Interviewer: The target is a serine protease, possibly a single domain of it, and the binder is a 92-residue miniprotein.

The target sequence: MLIPHRTHLACLLLPLVTACVGTREAADATLRIYGETGSELGVCTSYGMVFLGRTVRAGYIDVEAHFGDGPNLEATVVEPIGHGLYTAETEIRLPAVRLKFHDPKAGDELILRGRTEDGAWEEDVTVKVDDHVHGLLITAPAIMLSRDDQVGAGVFWSNPFDSNDRRLIGLVSARIRIEGKTYLSVLGPRDLWRLVTHRRDLLRRKPWIYREDIM

The starting binder: STEIILNLNLTDYPDIDSLPFKEDDRTYKIFDIDIYSKADNSLLLNVLILVEEYEDEDGDLVIMVWVDVSDEDAEVYKSLDDDGNLFIRIDF

Where do they meet?

Designer: The binder lays its strands across a helical stretch of the target bearing W193, T197 and R200, and a neighboring loop bearing R98, K100 and F101. It also reaches the target's tail around W208. All structures and binding changes here are computed predictions, not experimental observations.

Interviewer: The starting design is the current lead, against which each round is judged. What does N41G/D60P do?

Designer: It is predicted to be severely damaging. Binder N41 rests against target F161, and binder D60 sits near the like-charged target E212. The variant cannot be placed reliably. Glycine may loosen its loop, or the strand may need its aspartate, but the contacts don't settle the cause.

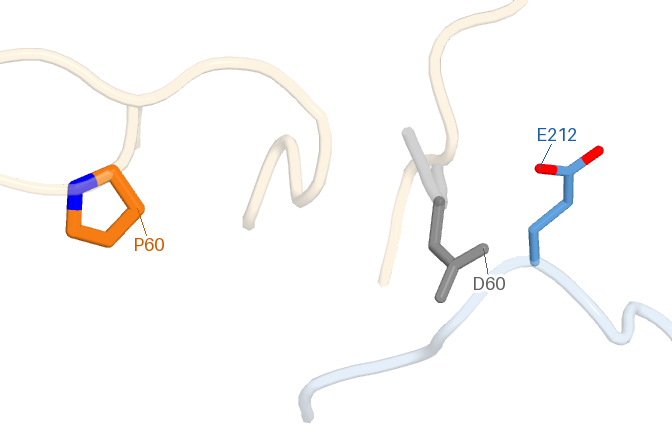
D60P overlaid on the earlier pose, with the old side chain gray, the new one orange and target E212 blue. The close-ups each come from a single predicted structure, whose polar contacts are dashed; the text counts only contacts that most of the models share.

Interviewer: What about L61V/V76I?

Designer: The pair is predicted to be tolerated, without a gain, so it is not kept. Binder V61 retains the backbone hydrogen bond to target E212 but loses leucine's packing there. Binder I76 meets target R205 as valine did. Both swaps are conservative, which probably explains the indifference.

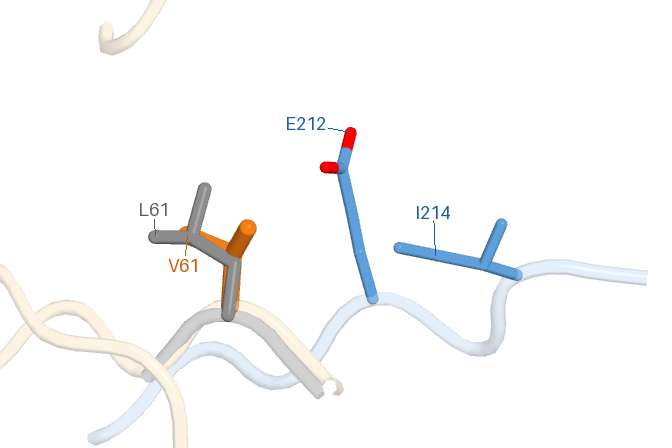
L61V beside target E212 and I214.

Interviewer: And D56Y/D60Y?

Designer: By the model, it is far less likely to bind. Binder D56 forms a salt bridge with target R211 in the current lead, and with the tyrosines no dependable pose emerges. Losing that bridge may matter. Replacing binder D60 again accompanies a setback despite its like-charged neighbor, though its share is unknown.

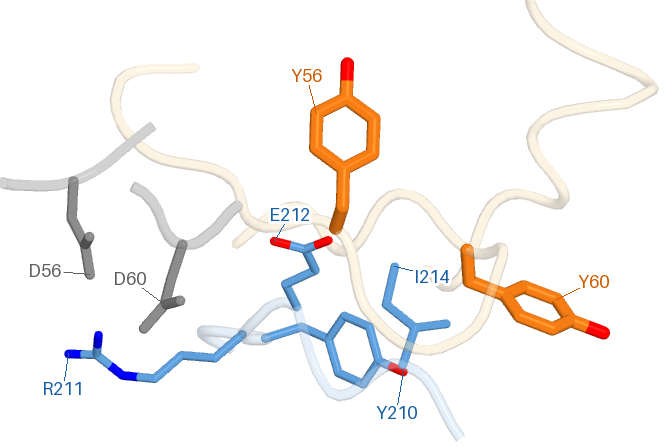
D56Y/D60Y overlaid on the earlier pose, near target Y210, R211 and E212.

Interviewer: How does M64D/S70E fare?

Designer: It is predicted to be advantageous and becomes the current lead. Binder M64 lay against target P207 and I209, whereas the aspartate on that strand forms salt bridges with target R200 and R204. Binder E70, in a loop, touches target R98 as serine did. The binder shifts, bringing its W66 against target Y47 and giving up a backbone hydrogen bond to target Y210. Extra negative charge plausibly suits this arginine-rich surface, though neither mutation can take sole credit.

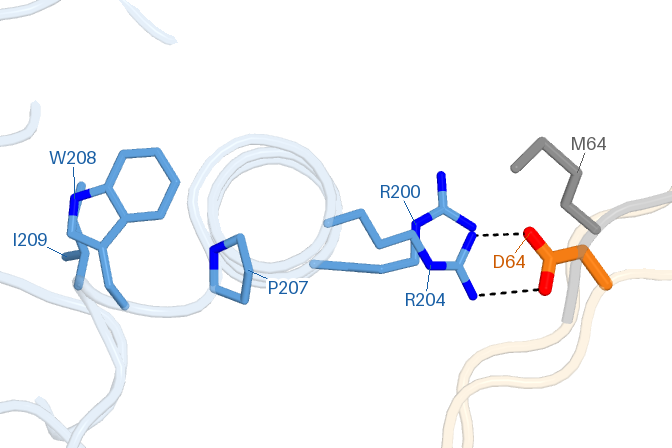
M64D among target R200, R204, P207 and I209.

Interviewer: What happens with D32Q/Y36K?

Designer: Predicted binding is about the same, so the current lead stays. Binder Q32 loses aspartate's salt bridge to target R167, but keeps a hydrogen bond to the target backbone at F101 and adds one at L99. Binder K36 gives up tyrosine's hydrogen bond to target N159 and only grazes target D162. Gains and losses may cancel.

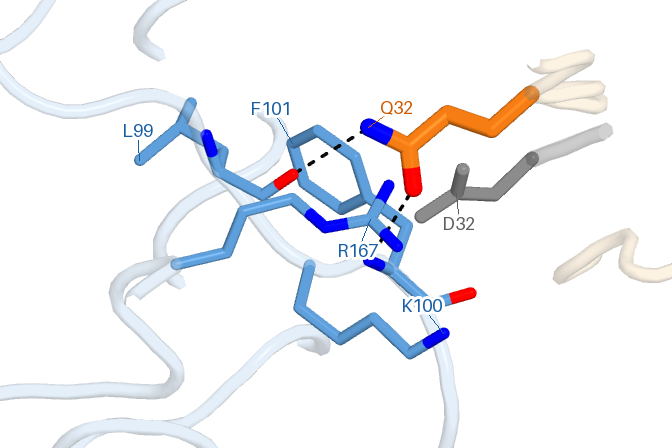
D32Q with target L99, K100, F101 and R167.

Interviewer: And I30Y/L50N?

Designer: That is predicted to be highly damaging, with no trustworthy pose. Binder I30 nestles against target F101, W193 and V196, while binder L50 covers target V196, T197 and R200. This largely nonpolar patch seems suited to medium aliphatic side chains. Tyrosine may crowd it, and asparagine would bury a polar group.

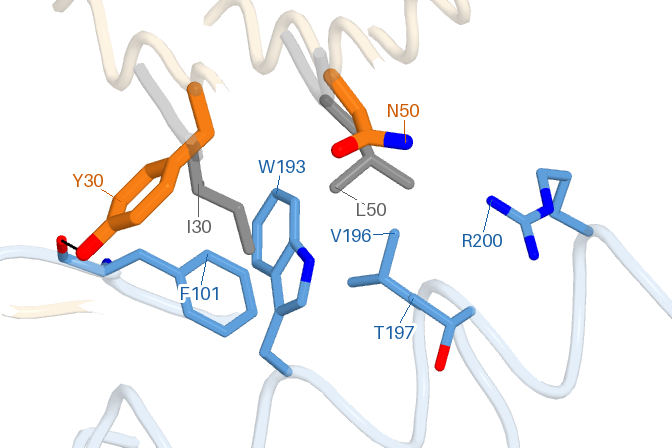
I30Y/L50N with target F101, W193, V196, T197 and R200.

Interviewer: What does F21V/L50E give?

Designer: A design much less likely to bind, by the model. Binder F21 normally leans on target R190 and W193, and valine has less reach. Glutamate at binder position 50 would put a charge beside target V196. Either could hurt, but the pose is too uncertain to show new contacts.

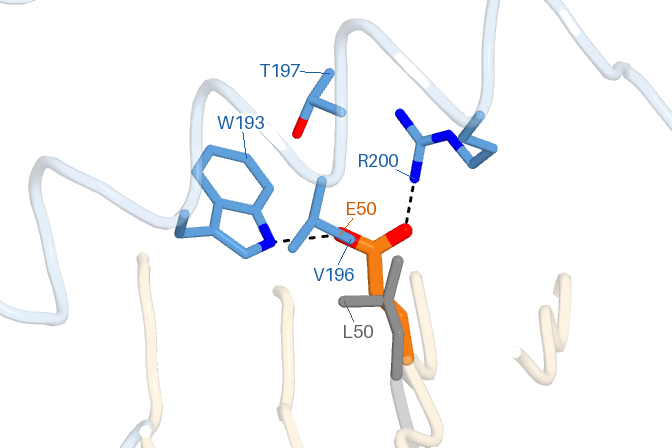
L50E with target W193, V196, T197 and R200.

Interviewer: How about D17H/P20K?

Designer: This pair is predicted to be advantageous, and both mutations enter the current lead. Neither binder position contacts the target steadily, before or after, but neighboring F21 gains contact with target P189. Removing proline from the strand might help it settle, although the contacts leave the gain mostly unexplained.

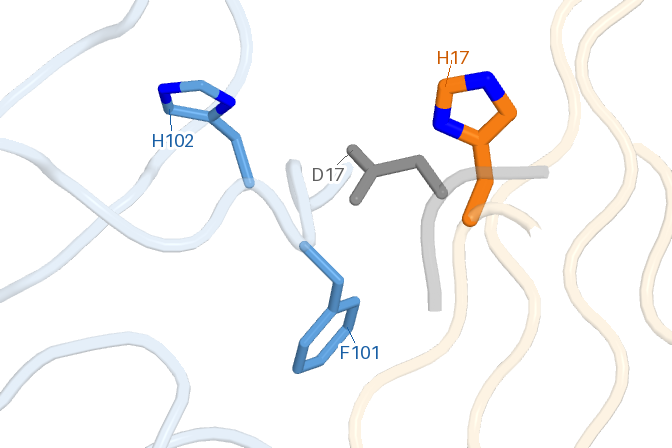
D17H near target F101 and H102.

Interviewer: What comes of L19P/L48Y?

Designer: It is predicted to be very damaging. Binder L19 sits against target F101 and D103, which proline hardly reaches. Binder Y48 keeps leucine's contact with target F101, adds target Y47 and L99, and hydrogen bonds to the latter's backbone. The pose moves, perhaps because proline distorts its strand or tyrosine needs more room. Added contacts do not guarantee a better design.

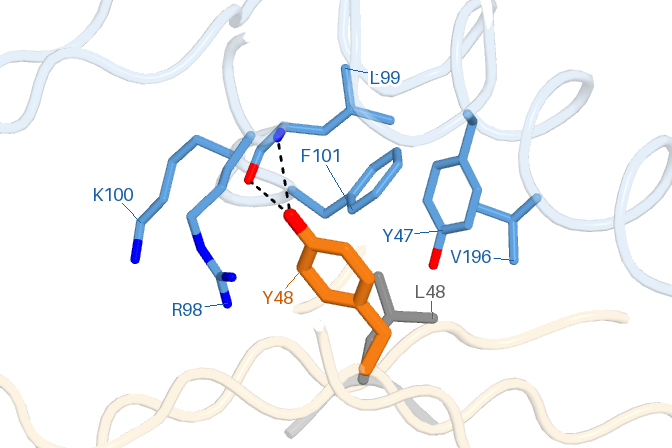
L48Y among target Y47, L99 and F101.

Interviewer: And L10S/F21I?

Designer: Binding becomes far less likely, by the model. Binder position 10 has no lasting target contact either way. Binder I21 loses phenylalanine's hold on target P189, R190 and W193, and binder L19 and E23 lose packing too. That suggests the aromatic ring anchors this edge, though serine could also affect the fold.

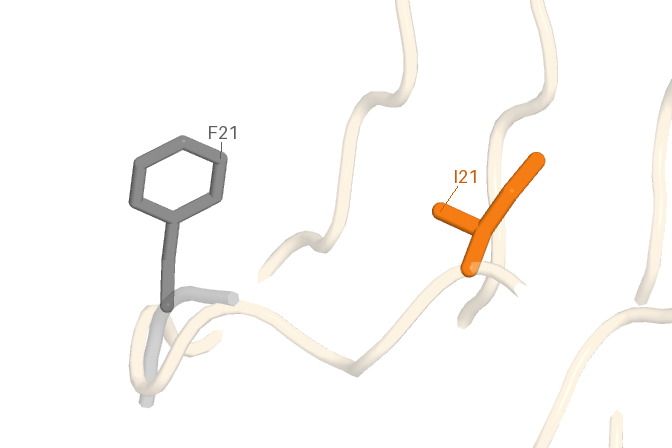
F21I, with the old binder overlaid on the new pose and no target residue close enough to draw.

Interviewer: What about L50F/E52I?

Designer: The pair is predicted to be damaging, though less drastically. Binder F50 keeps target V196 but exchanges target T197 and R200 for F101 and W193, while binder I52 loses glutamate's salt bridge to target R200. The pose shifts and neighboring contacts slip. Both the extra bulk and the missing charge are plausible causes.

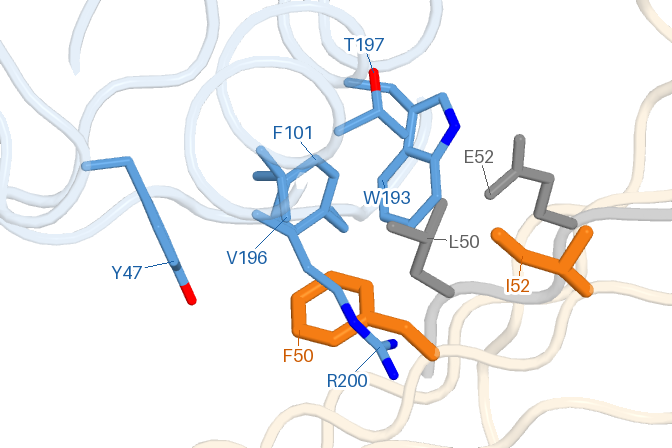
L50F/E52I with target F101, W193, V196 and R200.

Interviewer: How does Y28E/V51A turn out?

Designer: It is predicted to be strongly damaging. Binder Y28 lies on target W193 and T197. Glutamate keeps the tryptophan contact and pairs with target R200, but binder D64 loses its own bridge to that arginine. I infer that a charge poorly replaces nonpolar cover here. Binder position 51 has no steady target contact, though alanine could weaken its strand.

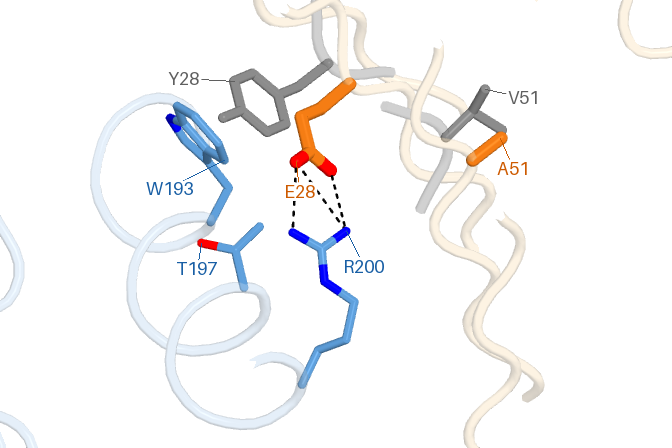
Y28E/V51A with target W193, T197 and R200.

Interviewer: And L48Y/D68Q?

Designer: This variant is much less likely to bind, by the model. Binder Q68 still touches target Y47 but loses aspartate's hydrogen bond to it and the salt bridge to target R98. Binder Y48 again reaches the backbone of target L99 in a shifted pose. Both designs with that tyrosine fare badly, which makes it suspect, but it never appears alone.

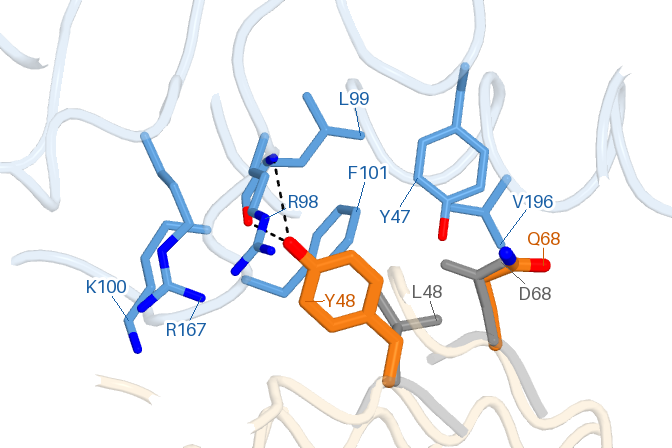
L48Y/D68Q among target Y47, R98, L99 and F101.

Interviewer: What does I5E/D64E do?

Designer: It is predicted to be tolerated, leaving the current lead in place. Binder position 5 stays out of the interface. Binder E64 trades the salt bridges with target R200 and R204 for contact with target I209, while the shifted binder brings its H17 to target H102. Those particular bridges therefore look replaceable, and general acidity may matter more.

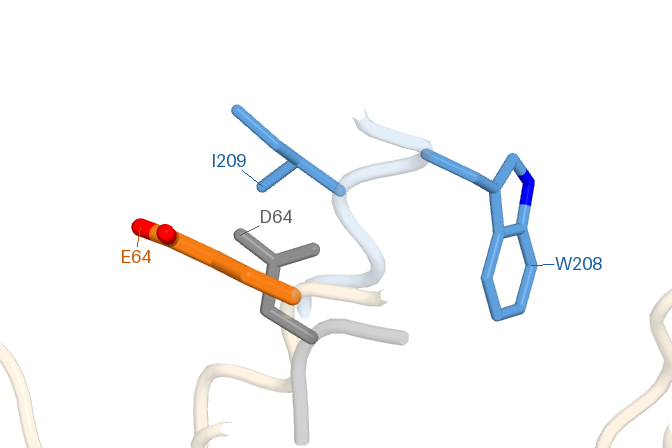
D64E near target W208 and I209, with the old binder overlaid on the new pose.

Interviewer: And Y28I/V69F?

Designer: The model finds it about as likely to bind, and it is not carried forward. Binder I28 retains contact with target W193 but not T197, and binder position 69 only brushes target R98 with either side chain. Compared with the earlier glutamate, this suggests binder position 28 needs nonpolar surface more than a ring.

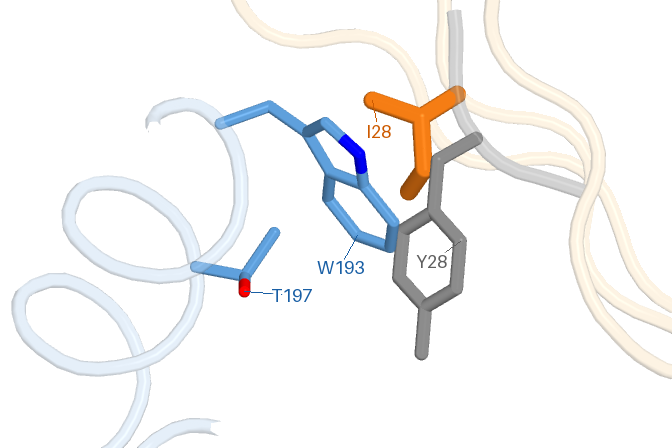
Y28I beside target W193 and T197.

Interviewer: What happens with E23R/D34W?

Designer: It is predicted to be severely damaging, and no reliable placement emerges. In the current lead, binder E23 pairs with target R194 and hydrogen bonds to target H83, while binder D34 pairs with target K100 and R167. Reversing one charge and replacing the other with a bulky ring probably spoils the match to these basic patches.

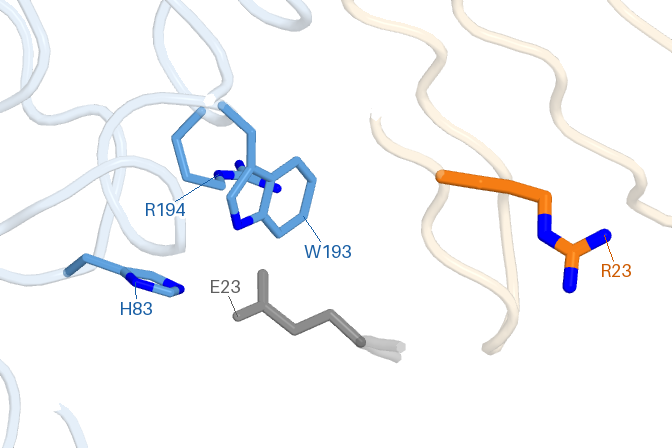
E23R overlaid on the earlier pose, with target H83, W193 and R194.

Interviewer: How about K20T/K78E?

Designer: It is more likely to bind, by the model, and becomes the current lead. Binder K78 sat near target R204, positive against positive. Glutamate makes no steady contact in the shifted pose, so relief of repulsion is a reasonable guess. Binder position 20 remains out of steady contact, though threonine's liking for strands could contribute.

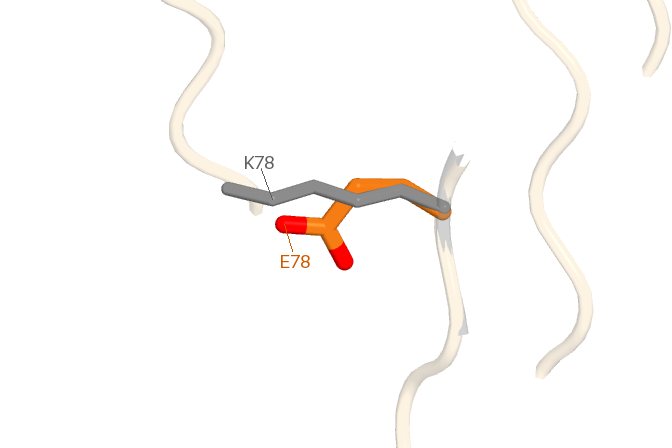
K78E, with the old binder overlaid on the new pose and no target residue near enough to show.

Interviewer: And L43D/E52D?

Designer: The pair is predicted to be tolerated but is not adopted. Binder L43 skims a target loop, where aspartate now sits near the like charges of target D162 and D165. Binder D52 preserves the salt bridge to target R200, so a shorter acid apparently serves.

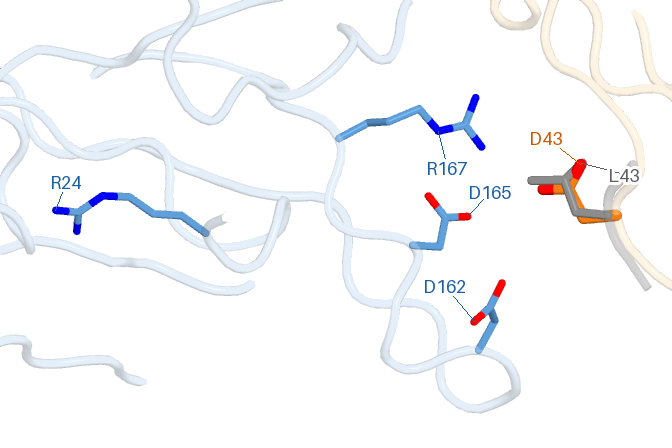
L43D near target D162, D165 and R167.

Interviewer: Which design is best overall?

Designer: The one carrying D17H/P20T/M64D/S70E/K78E. By the model, it is far more likely to bind than the start, and its interface is confidently predicted.

Its sequence: STEIILNLNLTDYPDIHSLTFKEDDRTYKIFDIDIYSKADNSLLLNVLILVEEYEDEDGDLVIDVWVDVEDEDAEVYESLDDDGNLFIRIDF

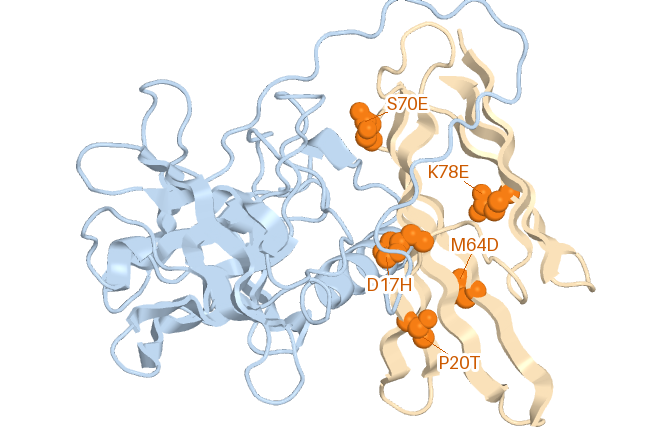
The whole final complex, with the target pale blue, the binder pale orange and side chains that differ from the start as orange spheres.

Interviewer: So what does this target want from a binder?

Designer: The predictions favor a nonpolar center over target F101, W193 and V196. On the binder, that means an aromatic ring at 21, nonpolar surface at 28, and medium aliphatic side chains at 30, 48 and 50, with W66 reaching target Y47.

Around it, they favor acids facing basic residues: binder E23 toward target R194, binder D34 toward target K100 and R167, either acid at binder 52 toward target R200, and binder D68 toward target R98. Acids at binder 64, 70 and 78 accompany predicted gains, while 32 accepts glutamine.

They disfavor polar or oversized replacements in the center, proline at binder strand positions 19 and 60, and positive charges facing the target's arginines. Because the mutations come in pairs, each single-position preference remains an inference.